Client: What is the target, and where is the site?

Consultant: It is the bacterial RNA-binding protein YhbY, possibly just one domain. The site spans a helix, neighbouring strands and a loop. Every structure and outcome here is a computed prediction, with no assay behind it.

Client: The target sequence is: MQLAGFQRKHLKGLAHGLKPIVFVGKEGLTDPVHDAVEEALLGHELIKVRFLDFKDQRKDLAEKLAKKSQSALVGMIGHLAILYRPHPEPEHRRVELPTKKDKKEKKKDK

The starting nanobody, numbered sequentially rather than by an antibody scheme, is: QVQLVETGGGLVQPGGSLRLSCTASGFTVSRHIMTWYRQAPGKQRELVAVIFGKTGYTNYTDSVRGRFTISRDNTKNMVYLQMNSLKPEDTAVYYCNVYLSDSWGQGTQVTVSS

Predicted complex (target, then binder):
């Protein structure tokens, strides 16, 4: 999933107040970590993942995690990775991802 | 209506143990990511532990890892925090919640002092 610059900025703003709930420890990207990321993305669409180590490898690991979960890596903030994946069912989506069309449609609906 | 009631706090000596309980009503804990937070006087509320509803994945902040255990009882709709090897820096009001909910209970006071 590719994100435009204004979309990344929007999602980073929403993520600012989030606490990370998935931690990647010294054992790396284990199956329990992947399963937890899947559940978190299905329930919340926008999450932070904390890397407890892996200083120079964090971005590569975050990209692998995003690829396996079919999510977008929104960005890195220190040891935190921000992941985004909209719920597959549009009626269950909670996080709005702005586009020119979506912004116009949202104004008309309101 | 969603309600969360924390119990089990108290005064203990360093090295002691407590088990906190969180009774949930108005929703099913096994369908959510459940959390424990704590807030010491003059400090911000901090995440302590999480338990995922579907996968059962658990995790902990570094300062409690190996000492605290989050668990749940789905038949009673309860979440627990077993706190072992307690230290004075664990002194705080402890809260349980659904991840990202802004509806907090009153919490339960834990005081670790000799």
């Amino acid at each position: 999933m590719q994100l435009a610059g204004f979309q990344r900025k929007h999602l980073k703003g929403l993520a600012h107040g989030l606490k990370p709930i998935v931690f990647v420890g010294k054992e790396g990207l284990t199956d329990p970590v992947h399963d937890a990321v899947e559940e978190a993305l299905l329930g919340h669409e926008l999450i932070k993942v904390r890397f407890l180590d892996f200083k120079d490898q964090r971005k590569d690991l975050a990209e692998k995690l995003a690829k396996k979960s079919q999510s977008a890596l929104v960005g890195m903030i220190g040891h935190l990775a921000i992941l985004y994946r909209p719920h597959p069912e549009p009626e269950h989506r909670r996080v709005e991802l702005p586009t020119k069309k979506d912004k116009k449609e949202k104004k008309k609906d309101k | 209506q969603v309600q969360l009631v924390e119990t089990g706090g108290g005064l203990v000596q360093p090295g002691g143990s407590l088990r906190l309980s969180c009774t949930a009503s108005g929703f099913t804990v096994s369908r959510h990511i459940m959390t424990w937070y704590r807030q010491a006087p003059g400090k911000q509320r901090e995440l302590v532990a999480v338990i995922f509803g579907k996968t059962g994945y658990t995790n902990y902040t570094d300062s409690v890892r190996g000492r605290f255990t989050i668990s749940r009882d789905n038949t009673k709709n309860m979440v627990y925090l077993q706190m072992n090897s307690l230290k004075p820096e664990d002194t705080a009001v402890y809260y349980c919640n659904v991840y990202l909910s802004d509806s907090w209970g009153q919490g339960t006071q834990v005081t670790v002092s000799s």

How do they meet?

Consultant: The binder's CDR2 lies against the target's helix, around Ala36 and Glu39, and the strand bearing Val22 and Phe23. Its CDR3 reaches target Leu18, Lys19, Ile21 and His44. Each step makes replacements in the template, meaning the best design so far, and is compared with it.

Client: Gain, loss or no change from F52D+T55R?

Consultant: A large predicted loss. In the binder's CDR2, Phe52 nestles against target Ile21, Val22, Ala36, Glu39 and Ala40, while Thr55 hydrogen-bonds to Glu39. With both replaced by charged residues, no reliable complex emerges, and the blame cannot be divided.

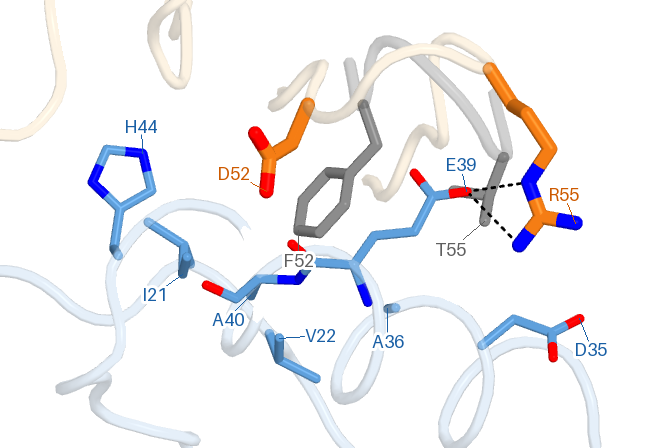
F52D+T55R by target Ile21, Asp35 and Glu39, with old side chains gray, new ones orange and target residues blue. These views use one predicted model apiece and draw its polar contacts as dashes; the description keeps to bonds found in a majority of the models.

Client: Can you tell me whether L100P makes this a weaker binder?

Consultant: Not weaker; predicted stronger, in fact, so it becomes the template. Leu100 in CDR3 rests on target Leu18 and His44, whereas proline only grazes His44. Binder Ile33 also leaves target Ile21, and binder Tyr99 loses its hydrogen bond to the target's Lys19 backbone. Fewer contacts cannot explain a gain; perhaps proline stiffens the loop in a useful shape.

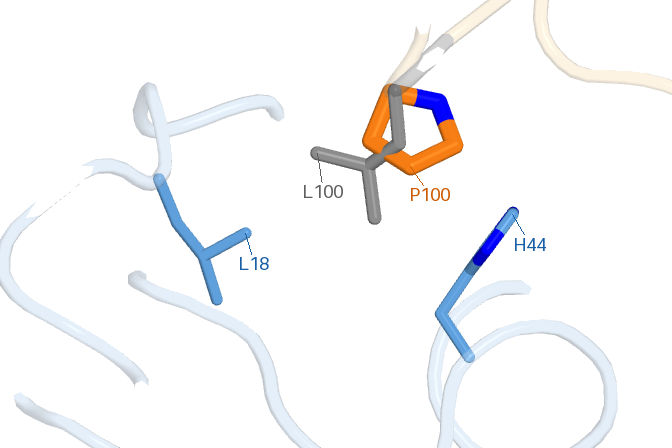
L100P beside target Leu18 and His44.

Client: In the model, does F52Y+Y57F tighten or loosen the complex?

Consultant: It loosens the modelled complex. In effect, a hydroxyl moves between two CDR2 rings. Tyr52 gains a hydrogen bond to the target's Ile21 backbone but no longer packs against Ile21, Val22 or Ala40. Phe57 touches target Pro32 and Ala36 but cannot make tyrosine's bond to the Phe23 backbone. Either sacrifice could be responsible.

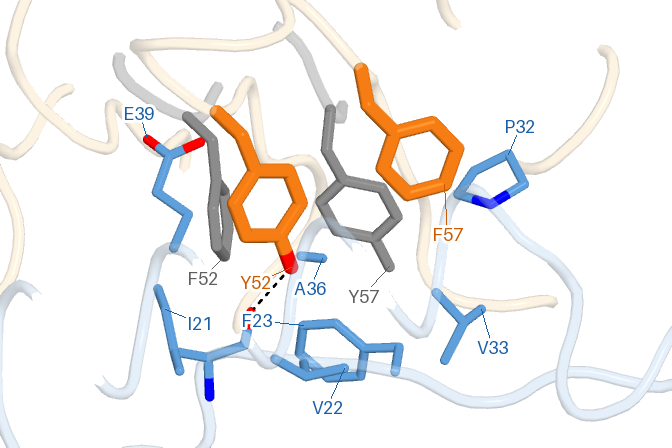
F52Y+Y57F among target Ile21, Phe23, Pro32 and Ala36.

Client: Would you expect F52L+P100A to destabilise the complex?

Consultant: Yes, it is likely destabilised, and badly. The binder's Leu52 keeps only target Ala36 and Glu39 of phenylalanine's partners, while Ala100 brushes His44 much as proline does. Reduced coverage at 52 is the visible suspect, though a more flexible CDR3 may contribute.

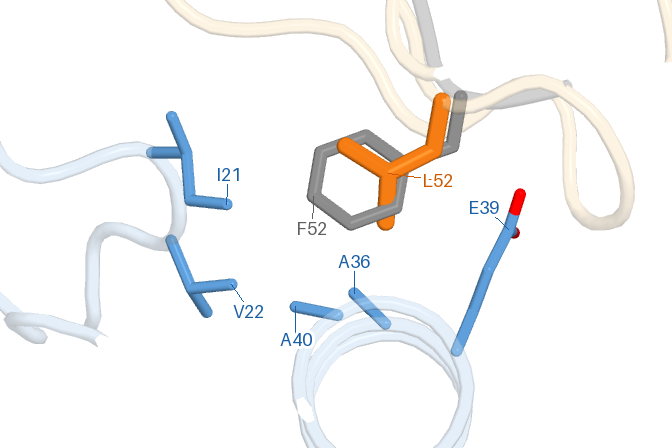
F52L with target Ile21, Val22, Ala36, Glu39 and Ala40.

Client: Does binding survive F52D alone intact?

Consultant: No, predicted binding weakens sharply, and no dependable docking remains. So this replacement is damaging even without T55R. Aspartate would put a negative charge on a largely nonpolar patch, beside the target's own negative Glu39, which plausibly adds repulsion to the loss of the ring.

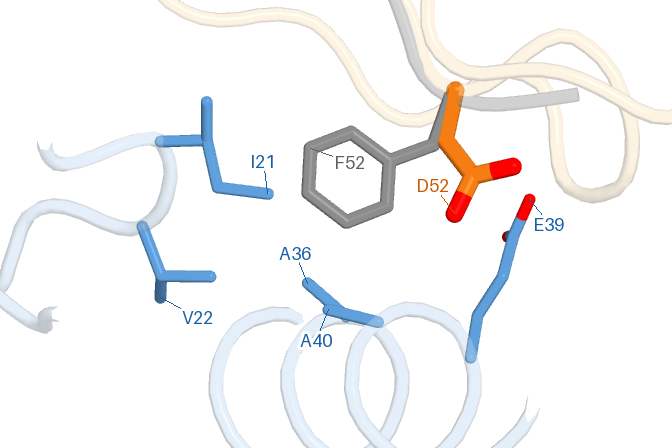
F52D laid onto the earlier design's pose, near target Ile21, Ala36 and Glu39.

Client: Gain, loss or no change from F52S+P100Y?

Consultant: A heavy computed loss, with no trustworthy arrangement to inspect. Serine is probably too small and polar to cover the target's Ile21 and Val22 as Phe52 does. Tyrosine also brings bulk to CDR3 near target His44, and its share is unknown.

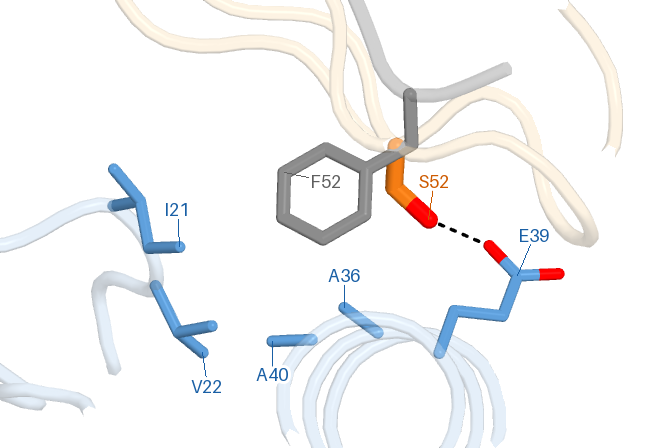
F52S near target Ile21, Val22 and Ala36.

Client: Does F52P make it a weaker binder?

Consultant: Yes, a far weaker one by prediction, and the model cannot place it with confidence. Proline is nonpolar, but it lacks phenylalanine's reach from target Ile21 across to the helix. It may also distort the CDR2 backbone just ahead of the residues that hold target Glu39.

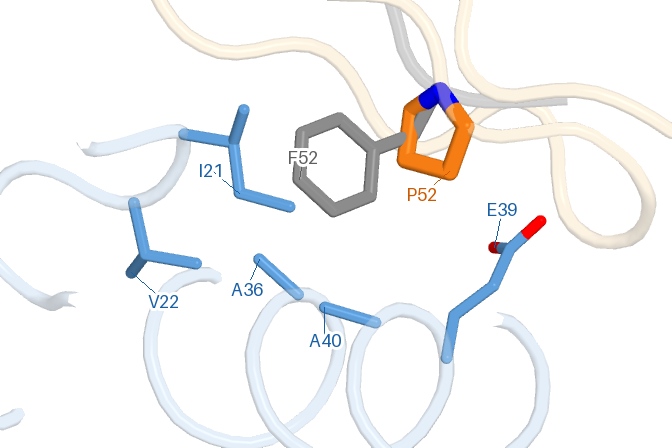
F52P near target Ile21, Ala36 and Glu39.

Client: Does Y99F tighten or loosen the modelled complex?

Consultant: It loosens it in the prediction. This CDR3 ring lies against target Ile21 and His44 either way, so the contacts leave the loss unexplained. Only the hydroxyl is removed, which suggests it is useful, even though the template shows no steady hydrogen bond from it to the target.

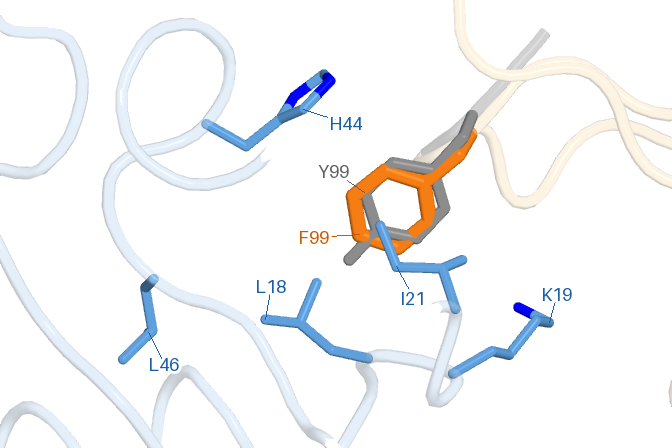
Y99F with target Lys19, Ile21 and His44.

Client: Would you expect F52L+Y99D to destabilise the complex?

Consultant: Yes, severe destabilisation is likely, and no convincing complex forms. The binder gives up both aromatic rings that touch target Ile21, one from CDR2 and one from CDR3. Charged aspartate is presumably a poor neighbour for that hydrocarbon side chain, but its effect is not isolated.

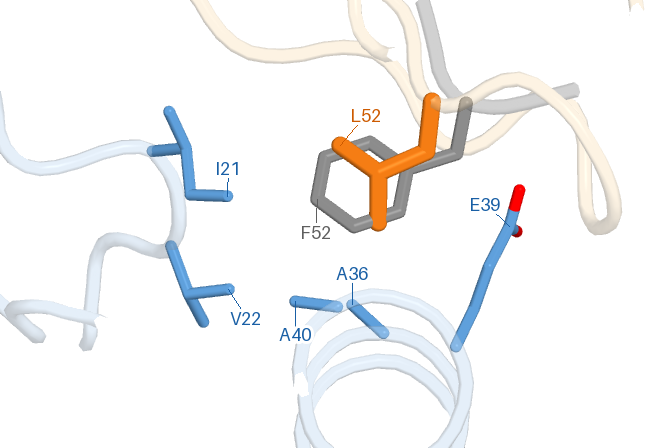
F52L near target Ile21, Val22 and Ala40.

Client: Does binding survive F52Y+Y99H intact?

Consultant: No, it is predicted to weaken greatly, leaving the binder's placement uncertain. Both positions stay aromatic, yet Tyr52 adds a polar group and His99 is smaller than tyrosine. Merely offering rings to the surface around target Ile21 seems insufficient.

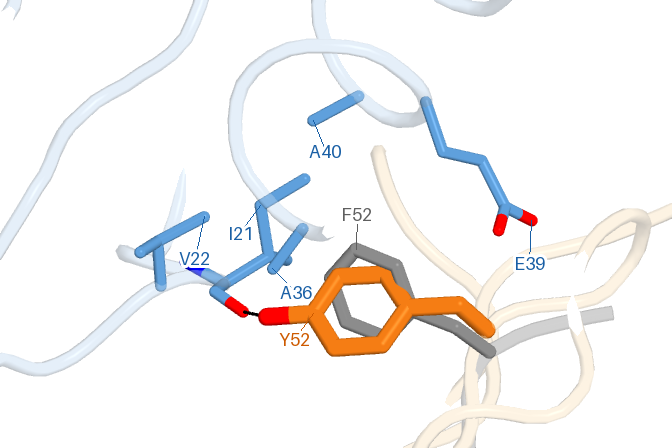
F52Y near target Ile21, Ala36 and Ala40.

Client: Gain, loss or no change from G53A+T55S?

Consultant: A predicted gain, and both replacements enter the template. In CDR2, Ala53 retains glycine's backbone hydrogen bond to target Glu39. Ser55 keeps both backbone and side-chain bonds to Glu39 and still touches Asp35, though it no longer packs against Glu39. Binder Ile33 and Val50 now reach target Ile21, while Ile33 leaves Ala40. Alanine may steady the turn, or serine may ease its fit; neither can claim the credit alone.

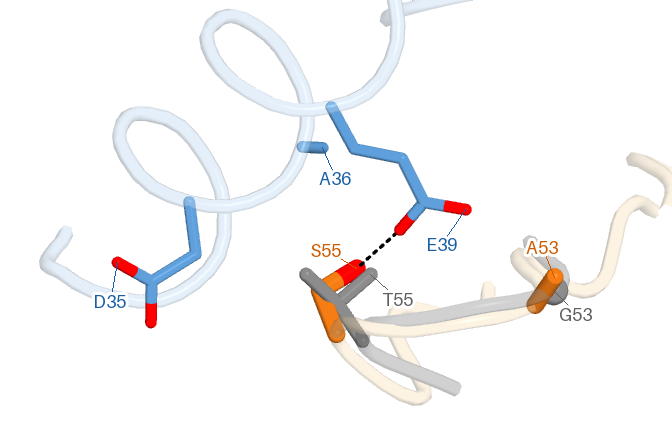
G53A+T55S beside target Asp35, Ala36 and Glu39.

Client: Does N97Y make it a weaker binder?

Consultant: Yes, weaker in the prediction. Asn97 in CDR3 has no lasting contact with the target, and tyrosine adds one with Lys19. However, binder Asp102 loses its salt bridge to that lysine, and binder Val50 leaves target Ile21. The new ring appears to disrupt more than it supplies.

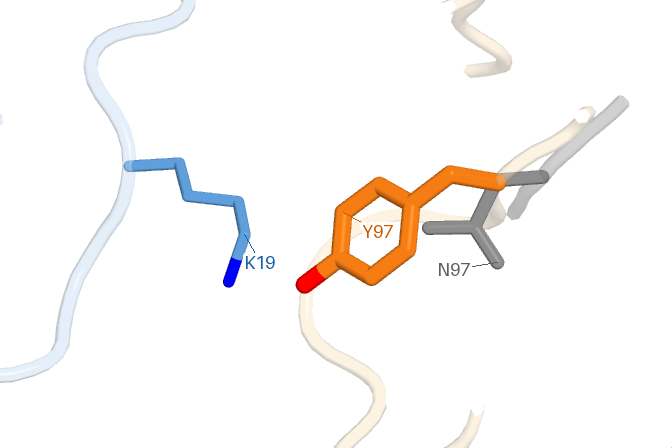
N97Y beside target Lys19.

Client: In the model, does K54R+S55T tighten or loosen the complex?

Consultant: It loosens the modelled complex considerably. Both CDR2 replacements are conservative, and they keep the same contacts with target Asp35 and Glu39. Elsewhere, binder Ile33 and Val50 both slip off target Ile21. Extra bulk in the turn may shift the binder, but the local contacts don't account for so large a drop.

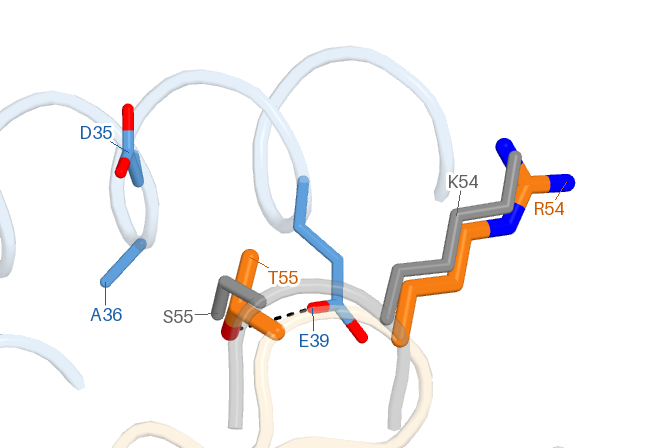
K54R+S55T beside target Asp35 and Glu39.

Client: Would you expect F52L alone to destabilise the complex?

Consultant: Yes, it is likely destabilised by a wide margin. Leucine holds target Ala36 and Glu39 but misses Ile21, Val22 and Ala40. Binder Ser55 also leaves target Asp35, and binder Asp102 loses its salt bridge to Lys19. Since leucine is hydrophobic too, phenylalanine's broad, flat shape probably matters.

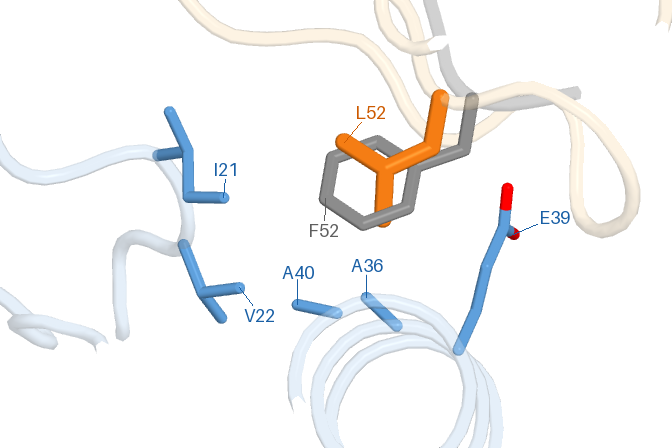
F52L with target Ile21, Val22, Ala36, Glu39 and Ala40.

Client: Does binding survive A53K+P100R intact?

Consultant: No, computed binding falls steeply. The binder's Lys53 keeps the backbone bond to target Glu39 and adds packing there. Arg100 reaches beyond His44 to target Leu18 and hydrogen-bonds to the Leu46 backbone. Meanwhile, binder Leu47, Ser55 and Asp102 lose target Phe23, Asp35 and Lys19, respectively. The long side chains may win their contacts by displacing the rest of the interface.

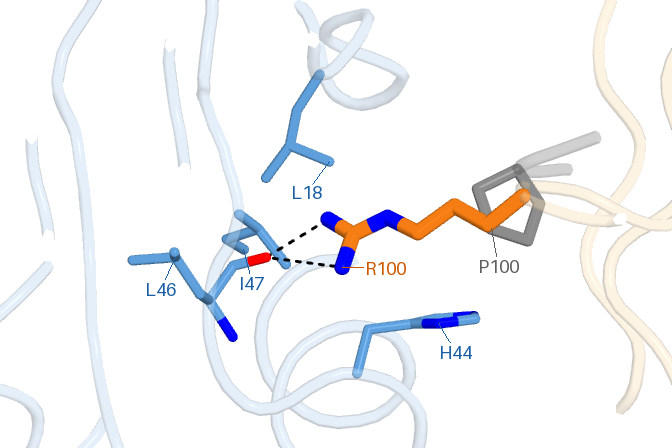
P100R with target Leu18, His44 and Leu46.

Client: Gain, loss or no change from F52M+N97S?

Consultant: A large loss, as predicted by the model. The binder's Met52 reaches target Ile21 and Ala36 but not Val22, Glu39 or Ala40. Position 97 makes no steady target contact with either residue. That points toward flexible methionine filling the patch poorly, without clearing serine.

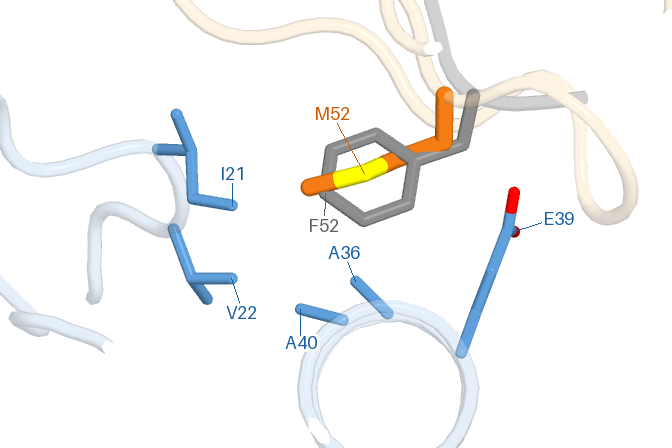
F52M with target Ile21, Val22, Ala36 and Ala40.

Client: Does R31V+V50I make it a weaker binder?

Consultant: No, it is predicted to be stronger, and the pair joins the template. Position 31 in CDR1 has no steady target contact before or after. In CDR2, Ile50 meets target Ile21 as valine does, and its extra carbon may fit more snugly. Yet binder Ile33 leaves Ile21, and binder Asn59 loses a hydrogen bond to the target's Phe23 backbone, so the contacts settle neither the cause nor the credit.

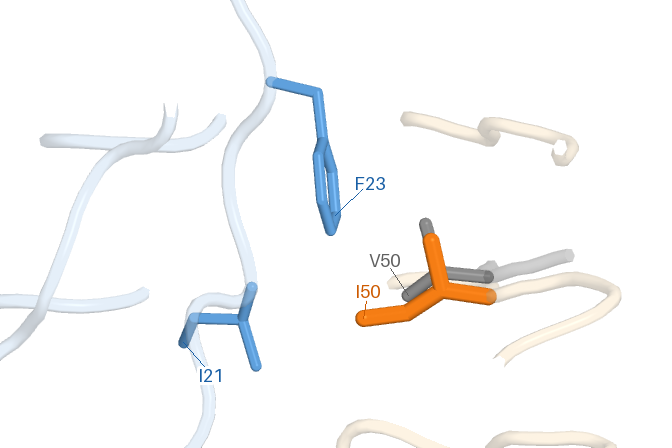
V50I beside target Ile21 and Phe23.

Client: Does K54L+Y99S tighten or loosen the modelled complex?

Consultant: It loosens it drastically, and no credible docking is predicted. Leucine removes the binder's positive charge beside target Glu39, while serine removes the ring lying on target Ile21 and His44. Serine keeps a hydroxyl, but probably too close to the backbone to stand in for tyrosine's. Either replacement could be at fault.

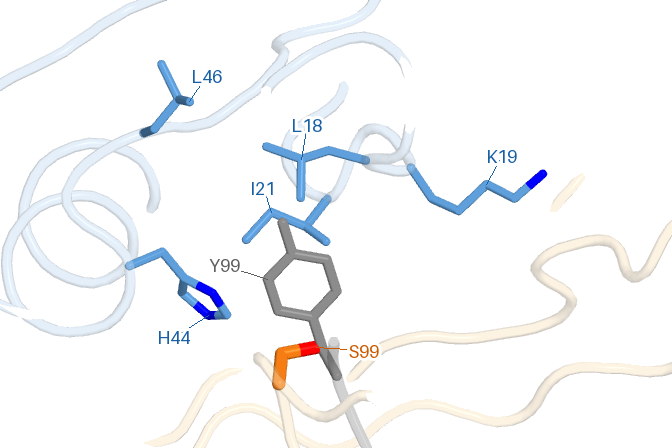
Y99S near target Lys19, Ile21 and His44.

Client: Would you expect A53F+S55R to destabilise the complex?

Consultant: Yes, it is likely to be much less stable. The binder's Arg55 gains a salt bridge to target Asp35 and keeps its backbone bond to Glu39, but serine's side-chain bond is gone. Phe53 loses alanine's backbone bond and only skims Glu39. Binder Phe52 and Tyr57 also leave target Val22. The turn seems too tight for this much bulk.

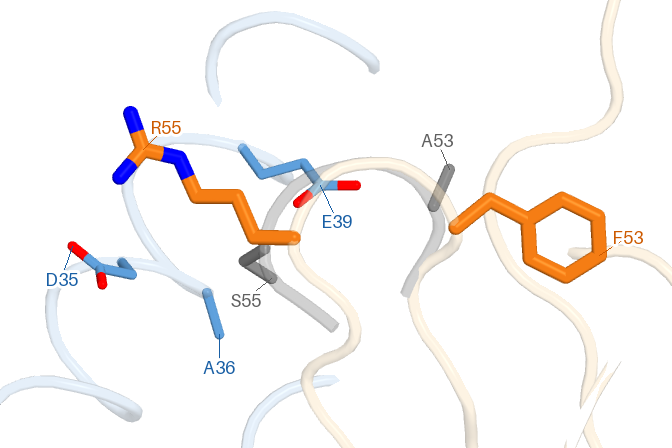
A53F+S55R beside target Asp35, Ala36 and Glu39.

Client: Which design comes out best overall?

Consultant: The template carrying R31V+V50I+G53A+T55S+L100P, which is predicted to bind far better than the start, with a confidently modelled interface. Its sequence is: QVQLVETGGGLVQPGGSLRLSCTASGFTVSVHIMTWYRQAPGKQRELVAIIFAKSGYTNYTDSVRGRFTISRDNTKNMVYLQMNSLKPEDTAVYYCNVYPSDSWGQGTQVTVSS

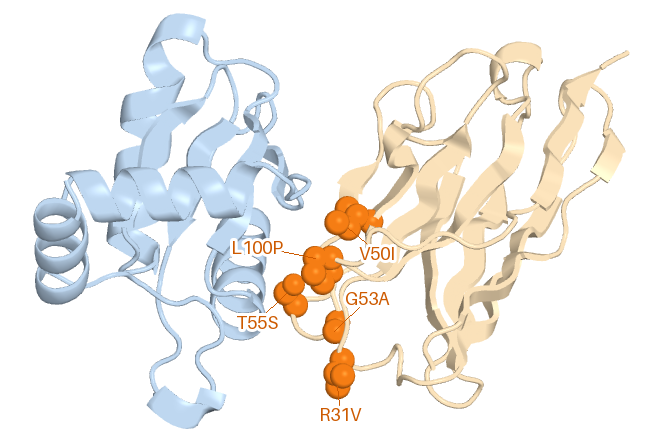
The whole final complex, with the target pale blue, the binder pale orange and side chains that differ from the start as orange spheres.

Client: So what does this target want from a binder?

Consultant: Above all, the predictions favor phenylalanine at binder position 52, spanning target Ile21, Val22 and the helix. Every design replacing it fares worse. Around it, they favor Ile50 against target Ile21, Tyr57 bonded to the Phe23 backbone, and Tyr99, hydroxyl included, on Ile21 and His44.

For target Glu39, they favor a compact turn of Ala53, Lys54 and Ser55, offering backbone hydrogen bonds and a small hydroxyl. The evidence for that turn, and for Ile50 and Tyr57, comes from paired replacements. In CDR3, they favor Pro100 and an undisturbed salt bridge from Asp102 to target Lys19.

They argue against charge or reduced coverage at 52, bulky residues at 53, 55 or 97, and adding a new contact at the expense of those already holding the complex together.